Scientist: The target is an antitoxin SocA-like Panacea domain-containing protein from Bacillota, or possibly one domain of it. Its site is a mostly helical surface, and the binder is a 70-residue minibinder.

Target sequence: MENTMSVAMALDSMFYEKNGKHMDEMRMHKLMYFTQRESLMYNNEPLFDATFYGWKYGPVLKEVRSEFKKKFGFEDSLNLQSQVSEDTKGLLRRVFDRYGSLSPWKLSALSHEEFSWKMARSGLDYEDNGNVALSLAAMKVDAQRELMNRK

Starting binder: QQKLLKKEKFKKRPLKGYLKEFREYMKLIPNSEQREQFLENVKEVIKEFVKVHDDFDDNLEEVFKLFLKQ

Folding the sequences together gives this model.
């Protein structure tokens, strides 16, 4: 099981290598969600121990949000890339190749198709922010659906 | 023809709608081991829905029976 913020900083390092700038918060939340789903797809286990919340614009990690509110942000992300396993780097590369160039709004729209997000939004109006945790079981259903769709 | 993934609001969507979608996906899974894993994940989703939705009329056992019946 990887450290949550080590994964986030490895993704930011890949983004920085390609784009010459650090990743925005919206992309980070969504790429972290799709990273966890990728691990559920191929390993049937979470990559990192964290809870996503069903916010208006898609799944959110509160730890990531807290880091983006810090004065210095992800300034040292390049140094943290080496702190994840080689298998994790391969998984992150797959996620980044598939989703890393998409706009934050496209990523948000994709996340709205996830059953895990939809179920966390049950009983809410579209305008409600919400704060219900995504079910891991529902995320596994989403992972199996995505694996089938890729065939 | 198919608008399930494009639904704008989820408010008050009955559990039956989600169960119908899950049954359709389960039929598309060719491998029996993967199908059983999908079924186990759906059972956990059903348990969680029943726990958090006080207005759900069916007990857990009957919801499972309805899902398995097709």
């Amino acid at each position: 099981m990887e450290n949550t913020m080590s994964v986030a900083m490895a993704l930011d390092s890949m983004f920085y290598e390609k784009n010459g700038k650090h990743m925005d918060e919206m992309r980070m939340h969504k790429l972290m969600y799709f990273t966890q789903r990728e691990s559920l797809m191929y390993n049937n286990e979470p990559l990192f121990d964290a809870t996503f919340y069903g916010w208006k614009y898609g799944p959110v990690l509160k730890e990531v949000r807290s880091e983006f509110k810090k004065k210095f942000g992800f300034e040292d992300s390049l140094n943290l890339q080496s702190q994840v396993s080689e298998d994790t780097k391969g998984l992150l590369r797959r996620v980044f190749d598939r989703y890393g160039s998409l706009s934050p709004w496209k990523l948000s729209a994709l996340s709205h198709e996830e059953f895990s997000w939809k179920m966390a939004r049950s009983g809410l109006d579209y305008e409600d922010n919400g704060n219900v945790a995504l079910s891991l079981a529902a995320m596994k259903v989403d992972a199996q659906r995505e694996l089938m769709n890729r065939k | 023809q198919q608008k399930l993934l494009k639904k704008e609001k989820f408010k008050k969507r009955p559990l039956k709608g989600y169960l119908k979608e899950f049954r359709e996906y389960m039929k598309l899974i060719p491998n029996s081991e993967q199908r059983e894993q999908f079924l186990e994940n759906v059972k956990e989703v059903i348990k969680e829905f029943v726990k958090v939705h006080d207005d759900f009329d069916d007990n857990l056992e009957e919801v499972f029976k309805l899902f398995l019946k097709q």

How do they meet?

Colleague: Every structure and binding outcome here is computed, not measured. On the binder's first helix, Tyr18, Glu21 and Phe22 gather around target Phe115. On its second, Phe38 lies against target Val141, while Val45 and Phe49 meet target Met119. This design is the baseline until a step improves on it.

Scientist: If we mutate binder Phe38 to His, do we lose affinity?

Colleague: Yes, predicted affinity falls sharply. Phe38 rests against target Val141 and Gln144, and the variant has no reliable placement on the target. Histidine's smaller, more polar ring probably covers the hydrophobic valine poorly.

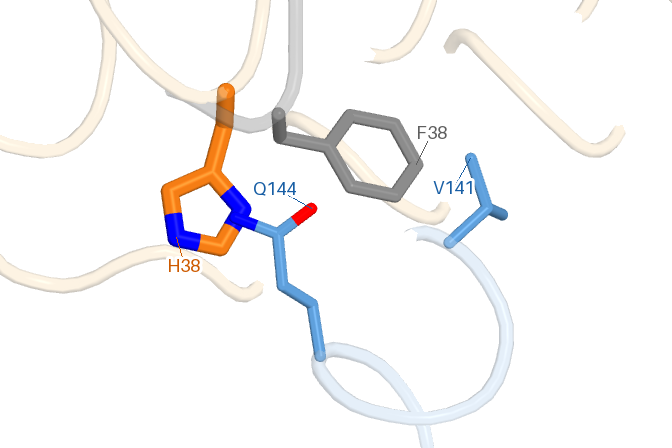
Phe38 to His, overlaid on the earlier pose beside target Val141 and Gln144, with the old side chain gray, the new one orange and target residues blue. The close-ups each come from a single predicted structure, whose polar contacts are dashed; a bond that most other predictions lack is treated as absent in the text.

Scientist: What does Asn41 to Thr do to complex formation?

Colleague: It is predicted to be disfavoured. Asn41, on the second helix, lies against target Lys140 and hydrogen-bonds to Gln144. With threonine the pose is uncertain. Its short, branched side chain may be unable to replace the amide's bond.

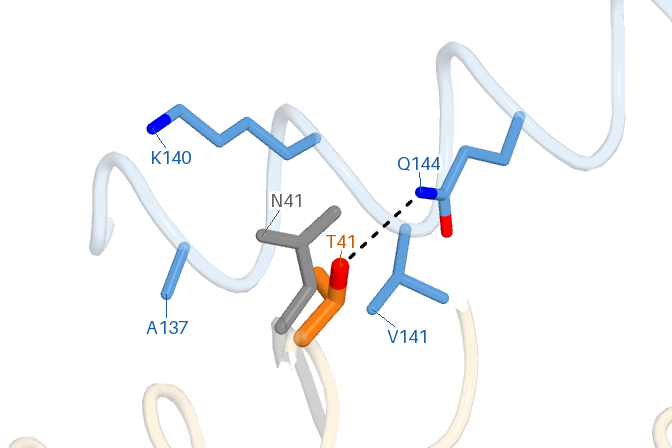
Asn41 to Thr, with target Ala137, Lys140, Val141 and Gln144.

Scientist: Is Lys11 to Glu better, worse or the same for binding?

Colleague: About the same in the prediction, so Lys11 stays. It only grazes target Gly123 from the first helix, and glutamate makes no lasting contact. Charge seems to matter little at this fringe position.

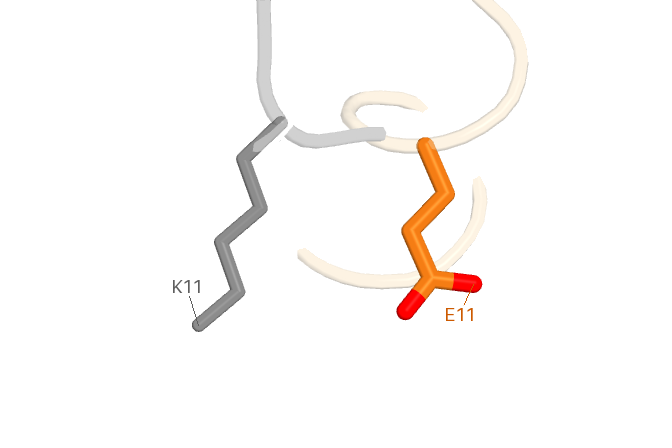
Lys11 to Glu, with the old binder overlaid on the new pose and no target residue near enough to draw.

Scientist: Would Val42 to Lys bind any differently from the baseline?

Colleague: Yes, far more weakly, as modelled. Val42, on the second helix, only brushes target Val141, yet the variant finds no convincing pose. That light contact hardly explains the loss. Possibly a long, charged side chain cannot be accommodated beside the hydrophobic patch or within the binder's own core.

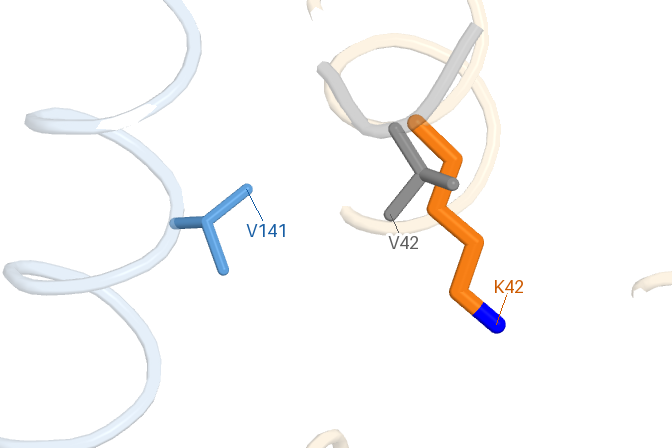
Val42 to Lys, beside target Val141.

Scientist: Does Leu28 to Ala cost us affinity?

Colleague: No, predicted affinity is roughly kept. Either residue makes only glancing contact with target Met148 from the first helix, so leucine's extra bulk apparently adds little. With no gain, the baseline stands.

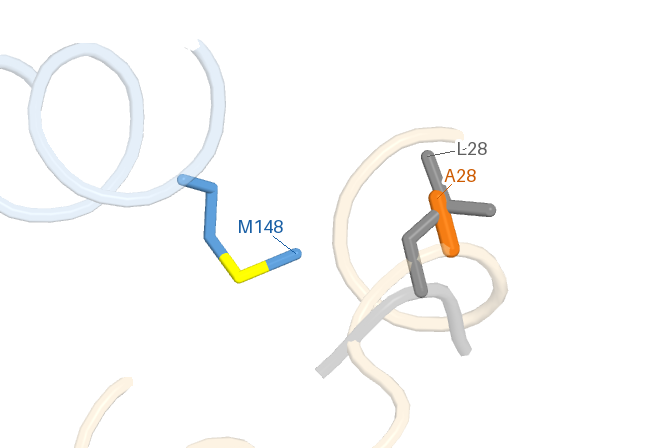
Leu28 to Ala, beside target Met148.

Scientist: Predict the effect of Lys11 to Tyr together with Asn41 to Tyr.

Colleague: Complex formation is expected to be disfavoured. The variant cannot be placed with confidence. Replacing the amide that bonds to target Gln144 with a bulky ring seems a likelier cause than disturbing the faint contact with target Gly123, but this step doesn't separate the mutations.

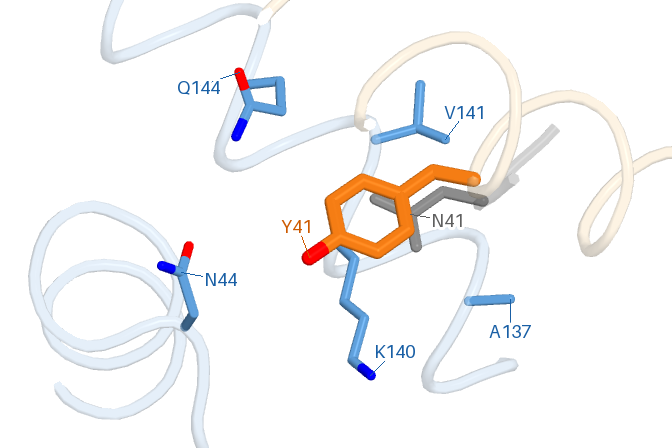
Asn41 to Tyr, with target Asn44, Ala137, Lys140, Val141 and Gln144.

Scientist: How does Phe10 to Leu compare with the baseline: better, worse or the same?

Colleague: Predicted binding is about the same, so it isn't kept. Phe10, on the first helix, skims target Ser122 and Gly123, whereas leucine has no consistent contact. Binder Phe49 also comes away from target Met119, with no evident penalty.

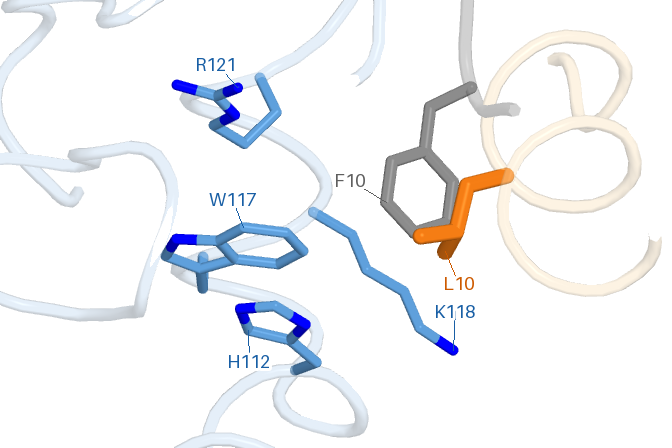
Phe10 to Leu, with target His112, Trp117, Lys118 and Arg121.

Scientist: Would Glu21 to Asp plus Asn41 to Ser change binding?

Colleague: Yes, it is predicted to weaken. Both side chains get shorter, and no clear pose emerges. Aspartate may fall short of target Phe115, and serine of target Lys140 and Gln144. Either or both could be responsible.

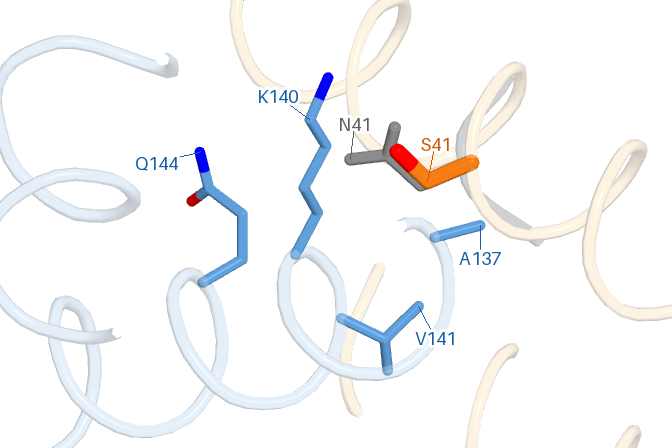
Asn41 to Ser, with target Ala137, Lys140, Val141 and Gln144.

Scientist: If we change Glu21 to Leu, do we lose affinity?

Colleague: No, computed affinity stays about level. Although hydrophobic, leucine touches target Phe115 less than glutamate does. Binder Tyr25 gains contact with target Val141 while binder Pro30 loses target Met148, so the shifts may cancel. The starting design remains the baseline.

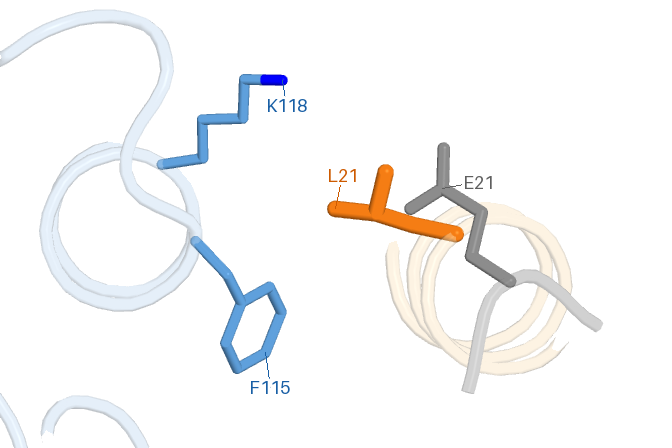
Glu21 to Leu, with target Phe115 and Lys118.

Scientist: Predict the outcome of Pro14 to Phe on complex formation.

Colleague: It is predicted to be favoured, and this becomes the baseline. Pro14, in the first helix, has no stable contact with the target. Phenylalanine settles against target Phe115, Lys118, Met119 and Ser122. Its broad ring plausibly covers nonpolar surface there, including the lysine's hydrocarbon stem. Binder Tyr18 gives up target Met119 but gains a hydrogen bond to Lys118, and binder Tyr25 reaches target Met148.

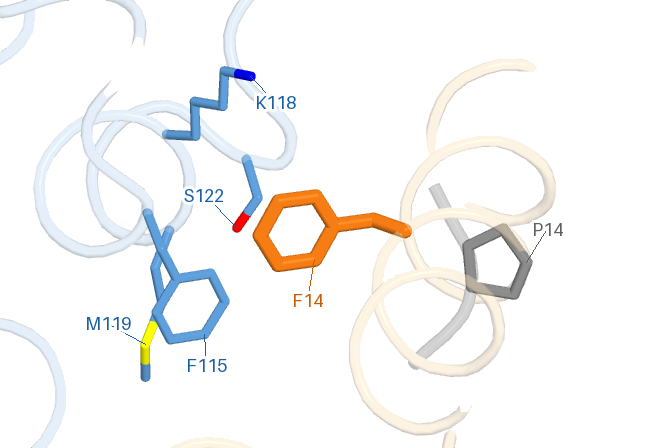
Pro14 to Phe, with target Phe115, Lys118, Met119 and Ser122.

Scientist: Is Phe14 to Ile better, worse or the same as that new baseline?

Colleague: Worse, by prediction. Of the ring's partners, isoleucine keeps only a faint touch on target Ser122. Binder Tyr18 and Glu21 gain some packing, but the former loses its hydrogen bond to target Lys118 and the latter its baseline salt bridge to target Arg145. Binder Val45 also leaves target Phe115. Being hydrophobic seems insufficient at position 14.

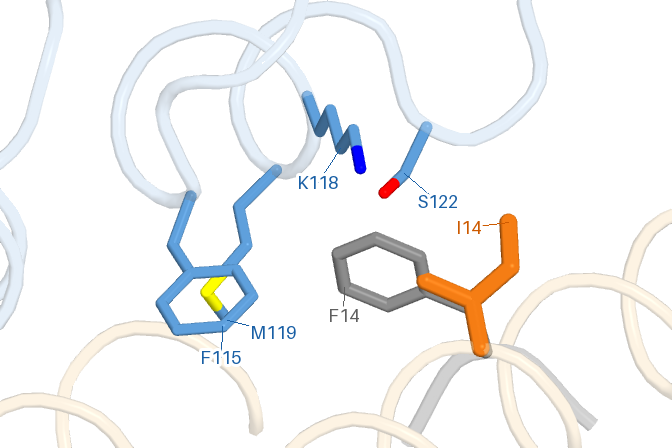
Phe14 to Ile, with target Phe115, Lys118, Met119 and Ser122.

Scientist: Would Phe14 to Leu bind any differently from the baseline?

Colleague: Yes, more weakly in the prediction, so Phe14 stays. Leucine sits against target Ser122 alone, and binder Tyr18 again trades its hydrogen bond to target Lys118 for simple packing. Since leucine suits a helix well, phenylalanine's advantage probably lies in its reach and flat shape, beyond merely replacing proline.

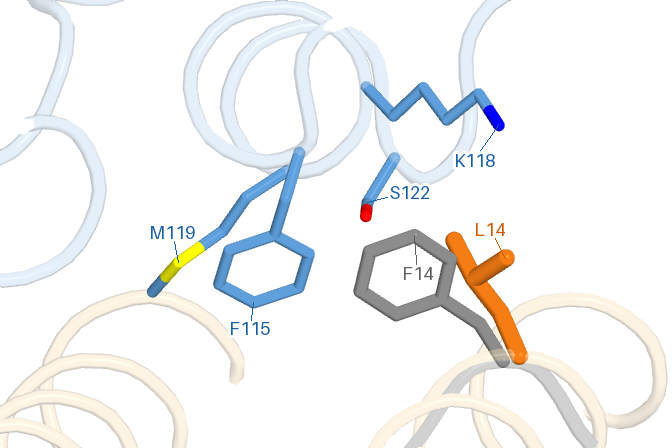
Phe14 to Leu, with target Phe115, Lys118, Met119 and Ser122.

Scientist: If we combine Gln34 to Tyr with Asn41 to Gln, do we lose affinity?

Colleague: Yes, modelled affinity drops steeply. Gln34, on the second helix, lightly touches target Gln144 and Lys151, and the variant has no dependable pose. Glutamine at 41 keeps the amide, but its extra length could misalign the bond to target Gln144. The new tyrosine might also crowd that area, so neither mutation can be singled out.

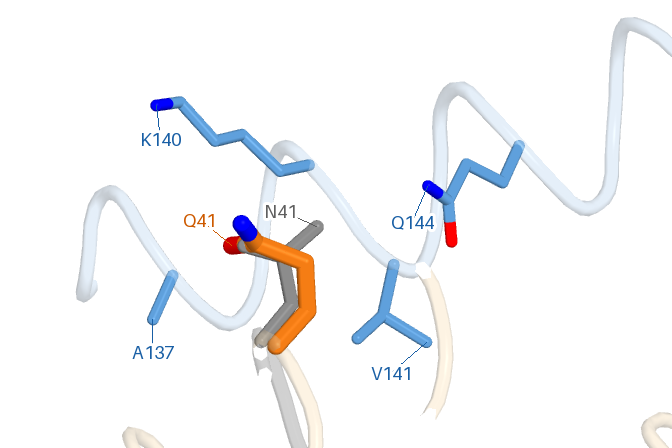
Asn41 to Gln, with target Ala137, Lys140, Val141 and Gln144.

Scientist: What is the prediction for complex formation with Tyr18 to Leu?

Colleague: It is expected to be strongly disfavoured. Leucine still meets target Phe115 but has no hydroxyl to bond with target Lys118. Binder Phe14 and Val45 lose target Phe115, although Glu21 gains it, and binder Phe49 loses target Met119. Tyrosine may therefore help seat both helices.

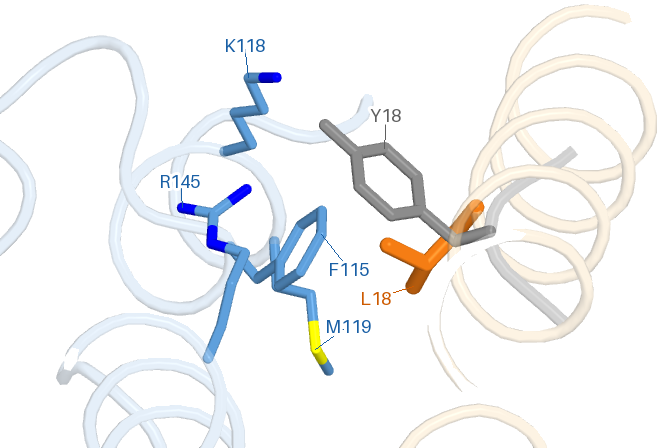
Tyr18 to Leu, with target Phe115, Lys118, Met119 and Arg145.

Scientist: Is Phe22 to Gly better, worse or the same?

Colleague: Far worse for predicted binding. Phe22 spans target Phe115, Val141 and Arg145, and without it the binder has no well-defined position. Glycine probably leaves a cavity in the middle of the interface and may loosen the first helix.

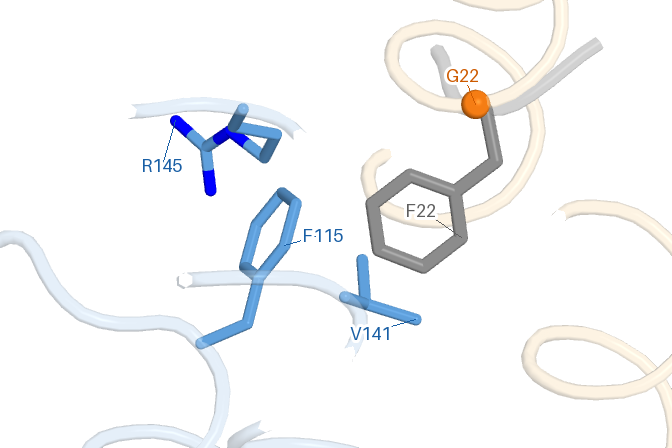
Phe22 to Gly, with target Phe115, Val141 and Arg145.

Scientist: Would Phe10 to Met with Val52 to Met bind any differently?

Colleague: Yes, it is predicted to bind far more strongly, and both mutations are kept. In the baseline, Phe10 rests on target Ser122, while Met10 has no persistent contact. On the second helix, Val52 makes no steady contact, but Met52 reaches target Met119. Binder His53 now packs against and hydrogen-bonds to target Ser122, and binder Tyr18 adds packing on target Lys118. A long, flexible, nonpolar side chain at 52 plausibly extends the hydrophobic interface, while removing the ring at 10 might make room for His53. Neither mutation appears alone, so the gain belongs to the pair.

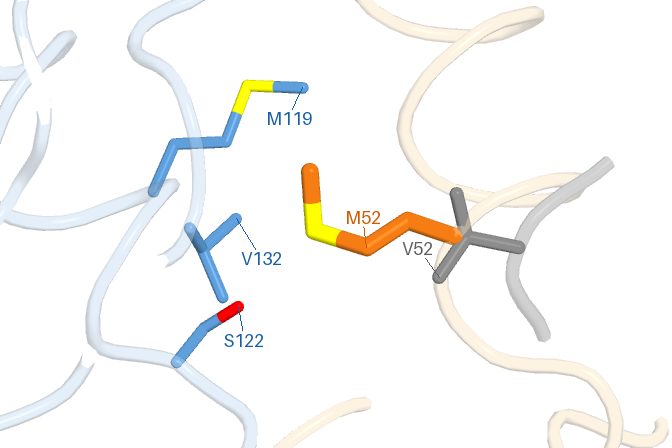
Val52 to Met, with target Met119, Ser122 and Val132.

Scientist: Which design comes out best overall?

Colleague: The one carrying Pro14 to Phe, Phe10 to Met and Val52 to Met. It is predicted to bind far better than the start, with a confidently modelled interface.

Its sequence: QQKLLKKEKMKKRFLKGYLKEFREYMKLIPNSEQREQFLENVKEVIKEFVKMHDDFDDNLEEVFKLFLKQ

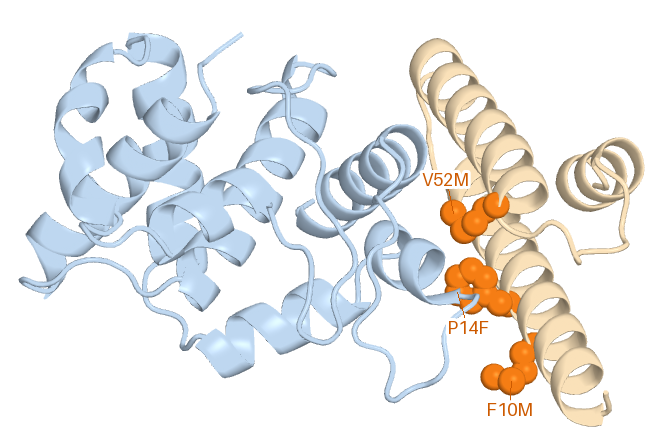
The whole final complex, with the target pale blue, the binder pale orange and side chains that differ from the start as orange spheres.

Scientist: So what does this target want from a binder?

Colleague: The predictions favour broad nonpolar cover over target Phe115, Met119 and Val141. That means aromatic side chains at binder positions 14, 18, 22 and 38, with tyrosine at 18 also bonding to target Lys118. Binder Val45 and Phe49 add to that cover, as does Met52, favoured in combination with Met10.

Around the patch, they favour keeping binder Asn41 against target Gln144, since every variant replacing it fares worse, though only threonine is tried alone. The final model also has salt bridges from binder Lys7 and Glu21 to target Asp125 and Arg145, and hydrogen bonds from binder Glu48 and His53 to target Ser135 and Ser122, respectively, although their individual worth is unknown.

The predictions argue against trading the central rings for aliphatic side chains or glycine, and against histidine at 38 or lysine at 42. The single mutations at 10, 11, 21 and 28 make little difference, but Val42 shows that a light contact doesn't always mean a position is free to change.